Recognition of an XRE-family transcriptional regulator by a minibinder

The surface covered by the binder was a largely helical stretch near the C-terminal end of the target sequence, where leucines, phenylalanines and a methionine formed a nonpolar strip with polar borders. The target was a gammaproteobacterial transcriptional regulator with an XRE-family helix-turn-helix domain, and the binder was a helical protein of 92 residues.

Target sequence: MGSRIKQARQAQGLSQAELAETLGITRSACSQWEADQGTGPRRDRLEHLADLLGVSYEWLATGRDEVRDEPPLYLNAEQQELLRRFKTLGPRQRKALLAFLRTMTADAQ

Starting binder: SMSLEEALKPNYFGKMVRALLGTIEEMTELLLILEKRYKKLKDKNDKEKLKAVKDFADVFEEEVKKKKSEDAKKLRRAIRELKRRIKRAIRQ

Here is the predicted structure of the unmutated complex.
């Protein structure tokens, strides 16, 4: 569990301090959750942590996802910023951009 | 539809998001991408995809309109001309 928490946090580009601030916990508690021999968060915190880190609860808790057996998507800092900027676009703008991109990917086949 | 993972690859998605929120130079590069896509879709007579390009050109023009430089006005006129050509191709 701890290694999966660390992996998912690093994929979001968050320091332990930043994750702890977002969850309203101490940095020491976050560090302890990520330790191989540390205690994990309780179920309610683990659910919030999974949502925050963009991963499934089951994968975070057990390392398995019955839908697929693979790790969560890694996004570097540049990719995370692009996602943040994309989310600031209005619904009409997002829809039009995605529809245009689909014209390019389908044609590649 | 395109998955989020596919949309985040550092090819066309990143360029388009940056251009929509970027400089006139970046927006000019986006226009070139649209023109290339239009030409391919016109040659295939793909009217549904031509409509998708036209709809994105509308959104693109709205973003360019927010800028007041002479270069932005020239870019806006070029986008309007592309939109007219797309509309004509859809009607063919």
């Amino acid at each position: 569990m701890g290694s999966r928490i660390k992996q998912a946090r690093q994929a979001q580009g968050l320091s332990q301090a930043e994750l702890a601030e977002t969850l309203g916990i101490t940095r020491s508690a976050c560090s302890q959750w990520e330790a191989d021999q540390g205690t994990g968060p309780r179920r309610d915190r683990l659910e919030h942590l999974a949502d925050l880190l963009g991963v499934s609860y089951e994968w975070l808790a057990t390392g398995r996802d019955e839908v697929r057996d693979e790790p969560p998507l890694y996004l570097n800092a540049e990719q995370q910023e692009l996602l943040r900027r994309f989310k600031t676009l209005g619904p009409r703008q997002r829809k039009a951009l995605l529809a245009f991109l689909r014209t390019m990917t389908a044609d590649a086949q | 539809s395109m998955s989020l993972e596919e949309a985040l690859k550092p090819n066309y998605f990143g360029k388009m998001v940056r251009a929509l929120l970027g400089t006139i130079e970046e927006m000019t590069e986006l226009l070139l991408i649209l023109e290339k896509r239009y030409k391919k879709l016109k040659d295939k007579n793909d009217k549904e995809k031509l409509k998708a390009v036209k709809d994105f050109a509308d959104v693109f023009e709205e973003e360019v309109k927010k800028k007041k430089s002479e270069d932005a006005k020239k870019l806006r006129r070029a986008i309007r001309e592309l939109k007219r050509r797309i509309k004509r191709a859809i009607r063919q």

All structures and effects on binding described here were computed, and none was tested by experiment. Each mutant was made from, and compared with, the running best, initially the starting binder. Residues belong to the binder unless identified as the target's.

1. L4F/M16Q/R37E/F56L altered Leu4, which had no stable partner, and three residues surrounding target Phe100. Met16 also touched target Leu97, Leu101 and Met104, Arg37 reached target Thr103 and Met104, and Phe56 met target Ala96 and Leu97. The prediction made this mutant a loser for binding. No reliable bound arrangement emerged. Polar Gln16 and charged Glu37 may have suited the nonpolar strip poorly, although no mutation was isolated.

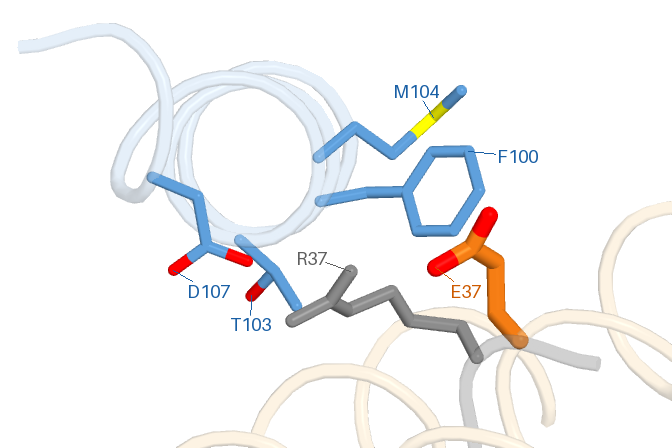
R37E beside target Phe100, Thr103, Met104 and Asp107, with the old side chain gray, the new one orange and target residues blue. The close-ups each come from a single predicted structure, whose polar contacts are dashed; the text goes by what most predictions agree on, which may be fewer bonds.

2. In P10E/Y12F/L20S/K40M, the original Tyr12 and Leu20 had rested against target Met104 and Leu89, respectively. Pro10 had grazed target Gln79, and Lys40 had made no lasting contact. With these mutations, the modeled association seemed to deteriorate. The binder could not be placed with confidence, perhaps because a small, polar serine could not replace leucine against target Leu89.

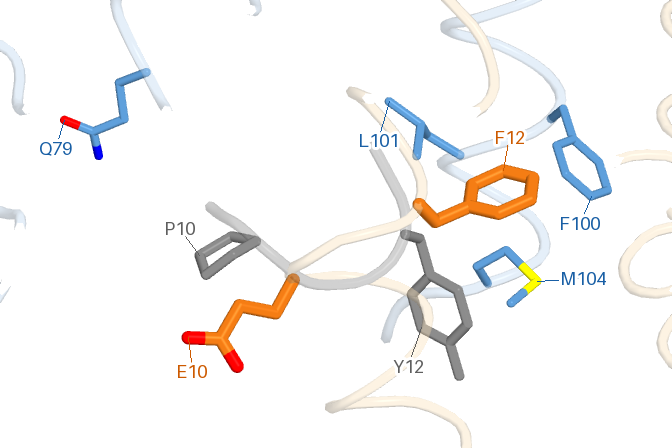
Y12F and P10E with target Gln79, Phe100, Leu101 and Met104.

3. E5V/R18Y/R37N/E63Q replaced the unengaged Glu5 and three interface residues. Arg18 had formed a salt bridge with target Glu78 and touched target Leu82, while Arg37 and Glu63 had hydrogen-bonded to the target's Thr103 backbone and Gln93, respectively. Binding was expected to stay about level with the running best, which was retained. Tyr18 lay against target Leu82 and Arg85, Asn37 contacted target Phe100 and Thr103 but no longer Met104, and Gln63 only brushed target Gln93. Gains and losses may have canceled.

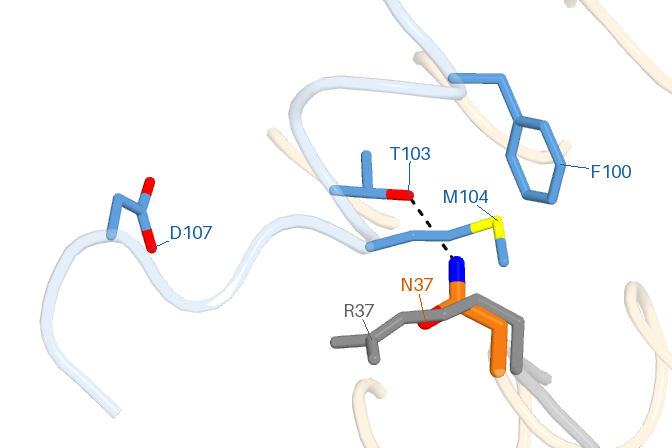
R37N with target Phe100, Thr103, Met104 and Asp107.

4. F13Q/L34F/A52G/F56I changed Phe13, which lay against target Phe86 and Leu101, along with Leu34, Ala52 and Phe56, which together covered target Ala96, Leu97, Ala99 and Phe100. The combination appeared detrimental to predicted binding. Its contacts could not be established, but glutamine plausibly sacrificed nonpolar packing, and glycine may have loosened the binder's fourth helix.

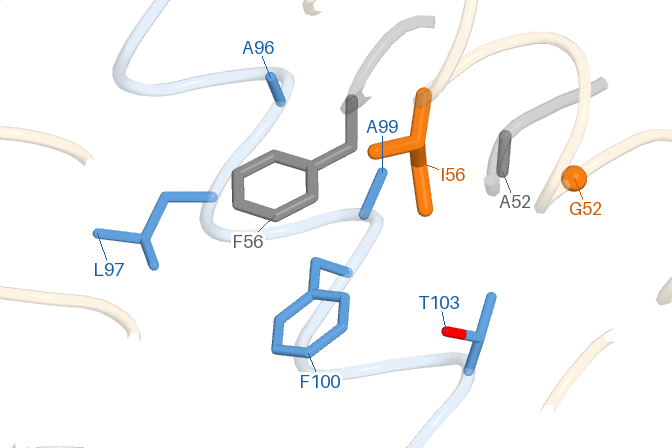
F56I and A52G with target Ala96, Leu97, Ala99 and Phe100.

5. L34K/R37V/F56P/E62N replaced three neighbors of target Phe100, as well as Glu62, the salt-bridge partner of target Arg92. This was a computed loser for binding. No dependable complex was obtained. Proline lacks the backbone hydrogen that a helix uses for bonding, and lysine at 34 would bring charge toward an aromatic ring, so either could have contributed.

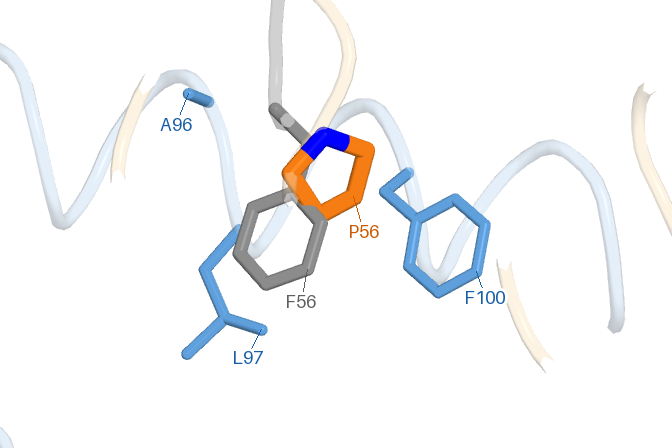
F56P, laid onto the earlier design's pose, with target Ala96, Leu97 and Phe100.

6. L34F/R37K/A52L/V53T changed Leu34, Arg37 and Val53, all against target Phe100, and Ala52, against target Ala99. The predicted association seemed to weaken. The binder's position remained uncertain, so crowding by the larger Phe34 and Leu52 was only a possible explanation.

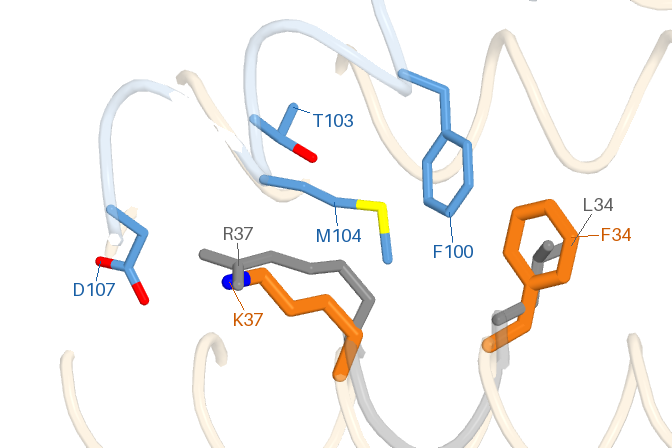
R37K and L34F, laid onto the earlier design's pose, with target Phe100, Thr103 and Met104.

7. R18Y/R37Q exchanged Arg18, beside target Glu78 and Leu82, and Arg37, which lay across target Phe100 and Met104 and bonded to the target's Thr103 backbone. Binding was expected to increase, and this mutant became the running best. Tyr18 gave up the salt bridge but covered target Leu82 and Arg85. Gln37 preserved the arginine's contacts and added a hydrogen bond to target Thr103. Glutamine, one methylene longer than asparagine, may have combined packing and hydrogen bonding better than Asn37 did in mutant 3, although that mutant also differed at positions 5 and 63.

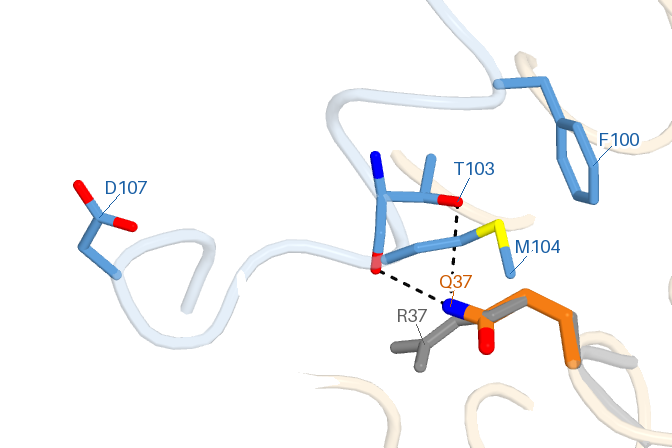
R37Q with target Phe100, Thr103, Met104 and Asp107.

8. S3D/F13Y/K40N/D46N altered three residues without steady partners and Phe13, which now sat among target Leu82, Phe86 and Leu101. The set appeared harmful to modeled binding. No trustworthy placement was found. Burying a tyrosine hydroxyl among nonpolar groups was a plausible cost, although the other mutations might have affected the binder's own fold.

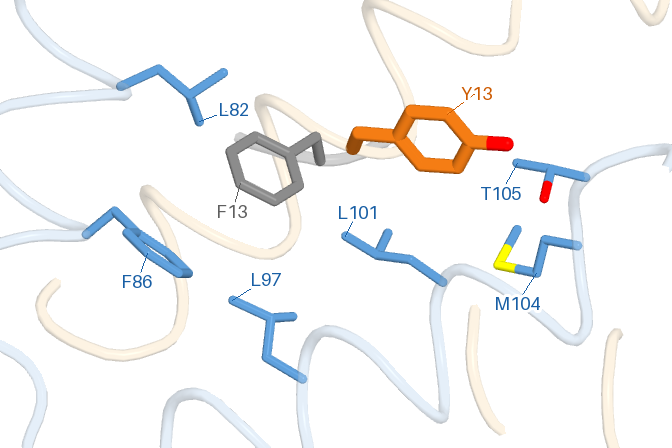
F13Y with target Leu82, Phe86, Leu97 and Leu101.

9. Before P10I/L21K/K49G/F56L, Pro10 had skimmed target Glu78, Leu21 had touched target Arg85 and Leu89, Lys49 had met target Thr103, and Phe56 had covered target Ala96, Leu97 and Phe100. This mutant was a predicted winner by a wide margin and became the running best. Ile10 reached target Leu101, Leu56 kept the phenylalanine's partners, Lys21 retained target Leu89, and Gly49 hardly touched target Thr103. The binder's first helix joined the interface, with Leu4 against target Leu83 and Phe86 and Leu8 against target Leu83, while Phe13 lost target Leu82 and Met16 lost target Leu97. Replacing the rigid loop proline may have let that helix settle onto the target, but the gain belonged to the whole set.

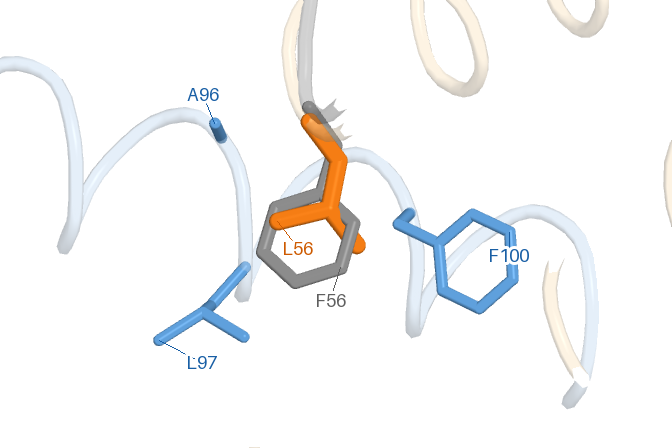
F56L, with the old binder laid onto the new pose, beside target Ala96, Leu97 and Phe100.

10. L4Y/Y12L/F13V/E62L changed Leu4, on target Leu83 and Phe86; Tyr12, on target Leu101 and Met104; Phe13, among target Phe86, Leu97, Leu98 and Leu101; and Glu62, paired with target Arg92. The computed association seemed to deteriorate sharply. The binder shifted, Tyr4 found no stable partner, and the salt bridge disappeared. Leu12 kept only target Met104 and Val13 only target Leu101. Valine was probably too small to fill the ring's place, one of several likely costs.

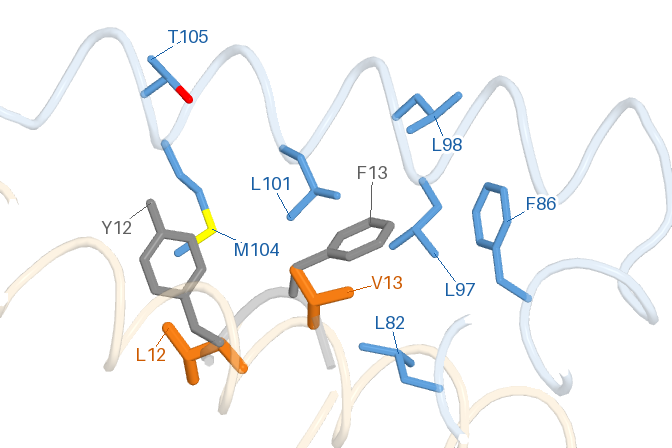
F13V and Y12L with target Phe86, Leu97, Leu98, Leu101 and Met104.

11. L4A/L8M/N11D/Q37E replaced Leu4 and Leu8, which together covered target Leu75, Leu82, Leu83 and Phe86, the unengaged Asn11, and Gln37, whose hydrogen bonds reached target Thr103 and Asp107. Binding was expected to fall far below that of the running best. In a shifted complex, positions 4 and 8 disengaged and Glu37 retained only target Phe100. Lost leucine packing probably mattered, and glutamate could neither donate the amide's hydrogen bonds nor easily approach an aspartate.

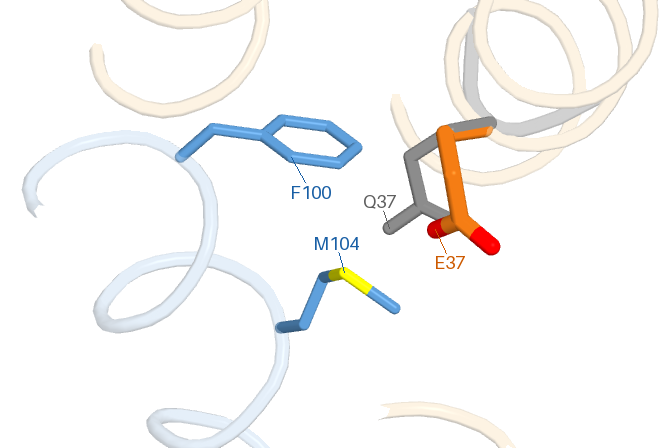
Q37E, with the old binder laid onto the new pose, beside target Phe100 and Met104.

12. Y12V/I33R/L34I/V53A altered Tyr12, on target Leu101 and Met104, and three residues touching target Phe100, of which Ile33 also met target Met104. The combination appeared beneficial to predicted binding and became the running best. Ile34 and Ala53 still contacted target Phe100, whereas Val12 and Arg33 made only glancing contacts. Smaller side chains may have eased the fit, but the contacts themselves did not explain the improvement.

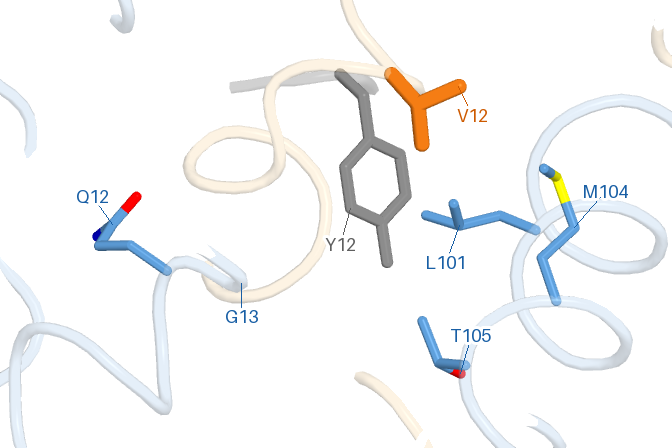
Y12V with target Leu101, Met104 and Thr105.

13. L20N/G49Q replaced Leu20, which rested on target Leu89 and Gln93, and Gly49, which scarcely reached target Thr103. The prediction marked this pair as a heavy loser for binding. No well-defined complex emerged. As with serine in mutant 2, a polar residue at 20 probably removed useful packing, although Gln49 could have shared the blame.

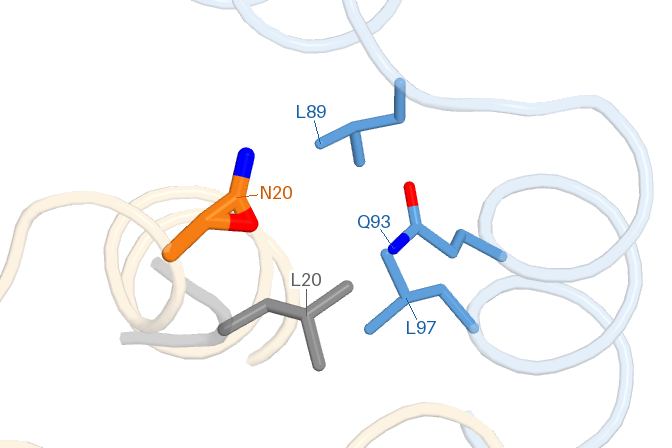
L20N, laid onto the earlier design's pose, with target Leu89, Gln93 and Leu97.

14. A53V/V59Y enlarged Ala53, against target Phe100, and Val59, against target Arg92 and Gln93. The modeled association seemed to worsen greatly. Val53 kept its partner, but Tyr59 held only target Gln93. Despite some gains elsewhere, Met16 lost target Leu101 and Met104, and Leu20 lost target Leu89. Since earlier running bests had carried Val53, the bulky tyrosine was perhaps the likelier source of disturbance.

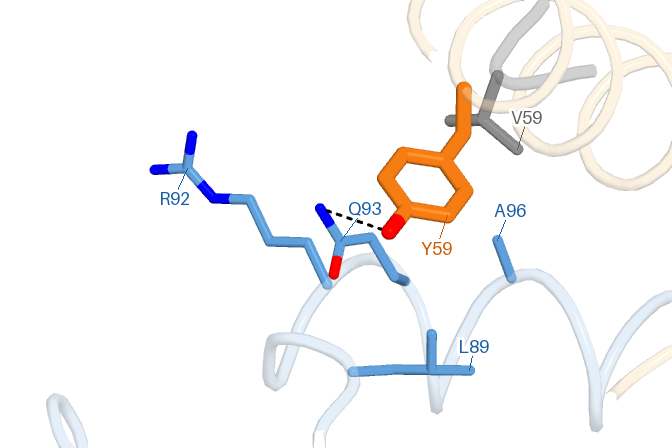
V59Y with target Leu89, Arg92, Gln93 and Ala96.

15. K9Y/F13W changed Lys9, which lightly brushed target residues including Leu73 to Leu75, and Phe13, seated among target Phe86, Leu97, Leu98 and Leu101. Binding was expected to decrease steeply relative to the running best. The binder moved, Tyr9 met target Thr105, and Trp13 retained only target Leu101. The indole may have been too large for the site, although the tyrosine could also have favored the displacement.

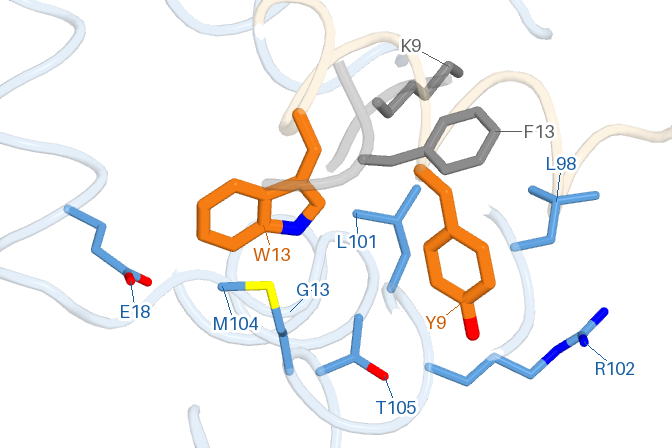
F13W and K9Y with target Leu98, Leu101, Met104 and Thr105.

16. M2K/E5R/G49R/V59A replaced Met2, which touched target Leu101 and Thr105 and bonded through its backbone to target Arg102. Glu5 had met target Leu73, Gly49 had grazed target Thr103, and Val59 had covered target Arg92 and Gln93. The set appeared strongly detrimental to computed binding. Arg5 and Arg49 formed salt bridges with target Glu70 and Asp107, respectively, but Lys2 disengaged and Ala59 lost target Arg92. The ion pairs, which compete with water, probably failed to repay the lost packing.

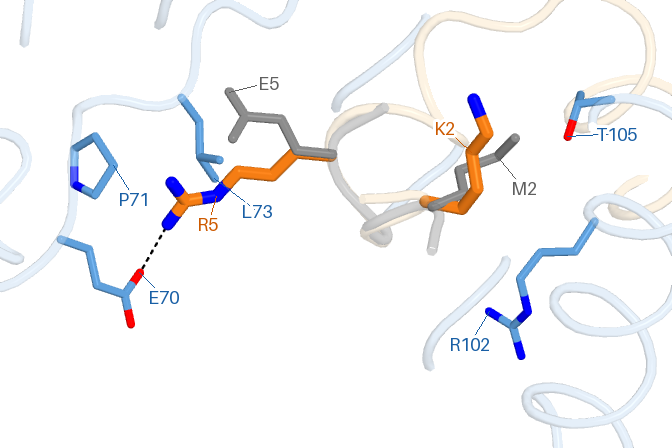
E5R and M2K, with the old binder laid onto the new pose, beside target Glu70, Leu73, Arg102 and Thr105.

17. E5M/A7L/Y18L/A53D altered Glu5, on target Leu73; Ala7, just within reach of target Leu98 and Leu101; Tyr18, on target Leu82 and Arg85; and Ala53, on target Phe100. It was a predicted loser by a large margin. Met5 reached target Asp51, Leu52 and Leu75, and Leu18 kept the tyrosine's partners. Leu7 engaged target Leu101, which Met2 and Ile10 lost. Asp53 remained against target Phe100, where stripping water from its charge was a likely penalty.

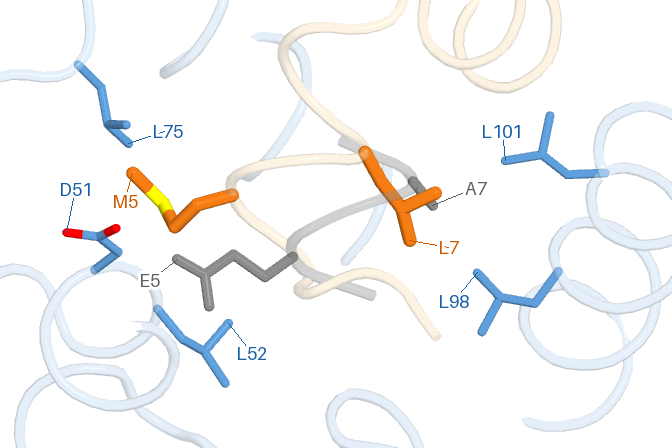
E5M and A7L, with the old binder laid onto the new pose, beside target Asp51, Leu52, Leu75, Leu98 and Leu101.

18. A7I/F13Y/Y18L/A52L changed Ala7, near target Leu98 and Leu101; Phe13, among target Phe86, Leu97, Leu98 and Leu101; Tyr18, on target Leu82 and Arg85; and Ala52, on target Ala99. The predicted association seemed to decline severely. The binder shifted, with Ile7 meeting target Leu75, Leu18 retaining its predecessor's partners and Leu52 adding target Thr103. Tyr13 now lay against target Leu101, Met104 and Thr105, suggesting, in keeping with mutant 8, that the nonpolar site disfavored a hydroxyl.

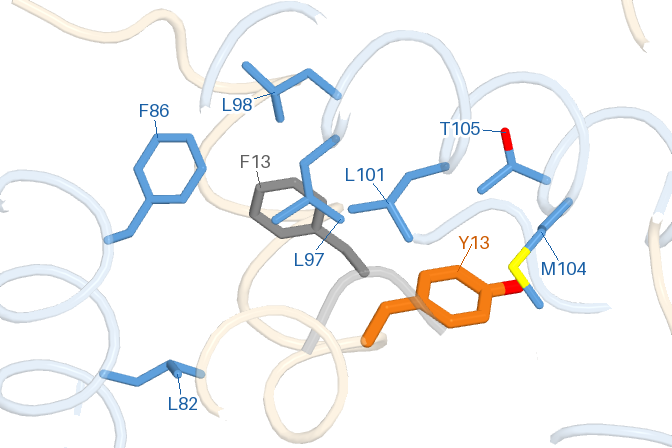
F13Y with target Phe86, Leu97, Leu98, Leu101, Met104 and Thr105.

The overall best was mutant 12, which accumulated R18Y/R37Q, P10I/L21K/K49G/F56L and Y12V/I33R/L34I/V53A. It was predicted to bind far better than the starting binder, through a confidently modeled interface.

Final binder: SMSLEEALKINVFGKMVYALKGTIEEMTELLLRIEKQYKKLKDKNDKEGLKAAKDLADVFEEEVKKKKSEDAKKLRRAIRELKRRIKRAIRQ

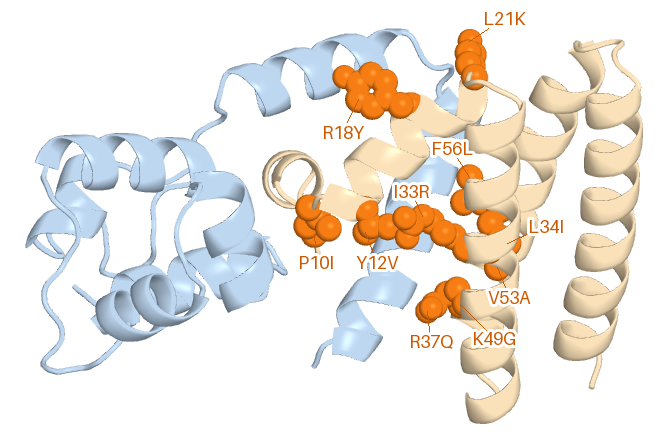
The final complex, with the target pale blue, the binder pale orange and side chains that differ from the start as orange spheres.

The predictions favored broad, closely fitted nonpolar coverage of this target, although preferences at single positions remained inferences from grouped mutations. At the center, Phe13 sat among target Phe86, Leu97, Leu98 and Leu101, and every mutant that replaced it fared worse. Target Phe100 was best surrounded by Met16, Ile34, Leu56 and a small Ala53. Val17 and Tyr18 covered target Leu82 and Arg85, Leu20 covered target Leu89, and the nonpolar Met2, Leu4, Leu8 and Ile10 extended the interface.

At the borders, the models favored a glutamine at 37 that could both pack and hydrogen-bond to target Thr103, a compact valine at 59, and glutamates at 62 and 63 facing target Arg92 and Gln93. They argued against polar residues at 16 and 20, acidic residues at 37 and 53, proline within the fourth helix, and trading established packing for peripheral salt bridges.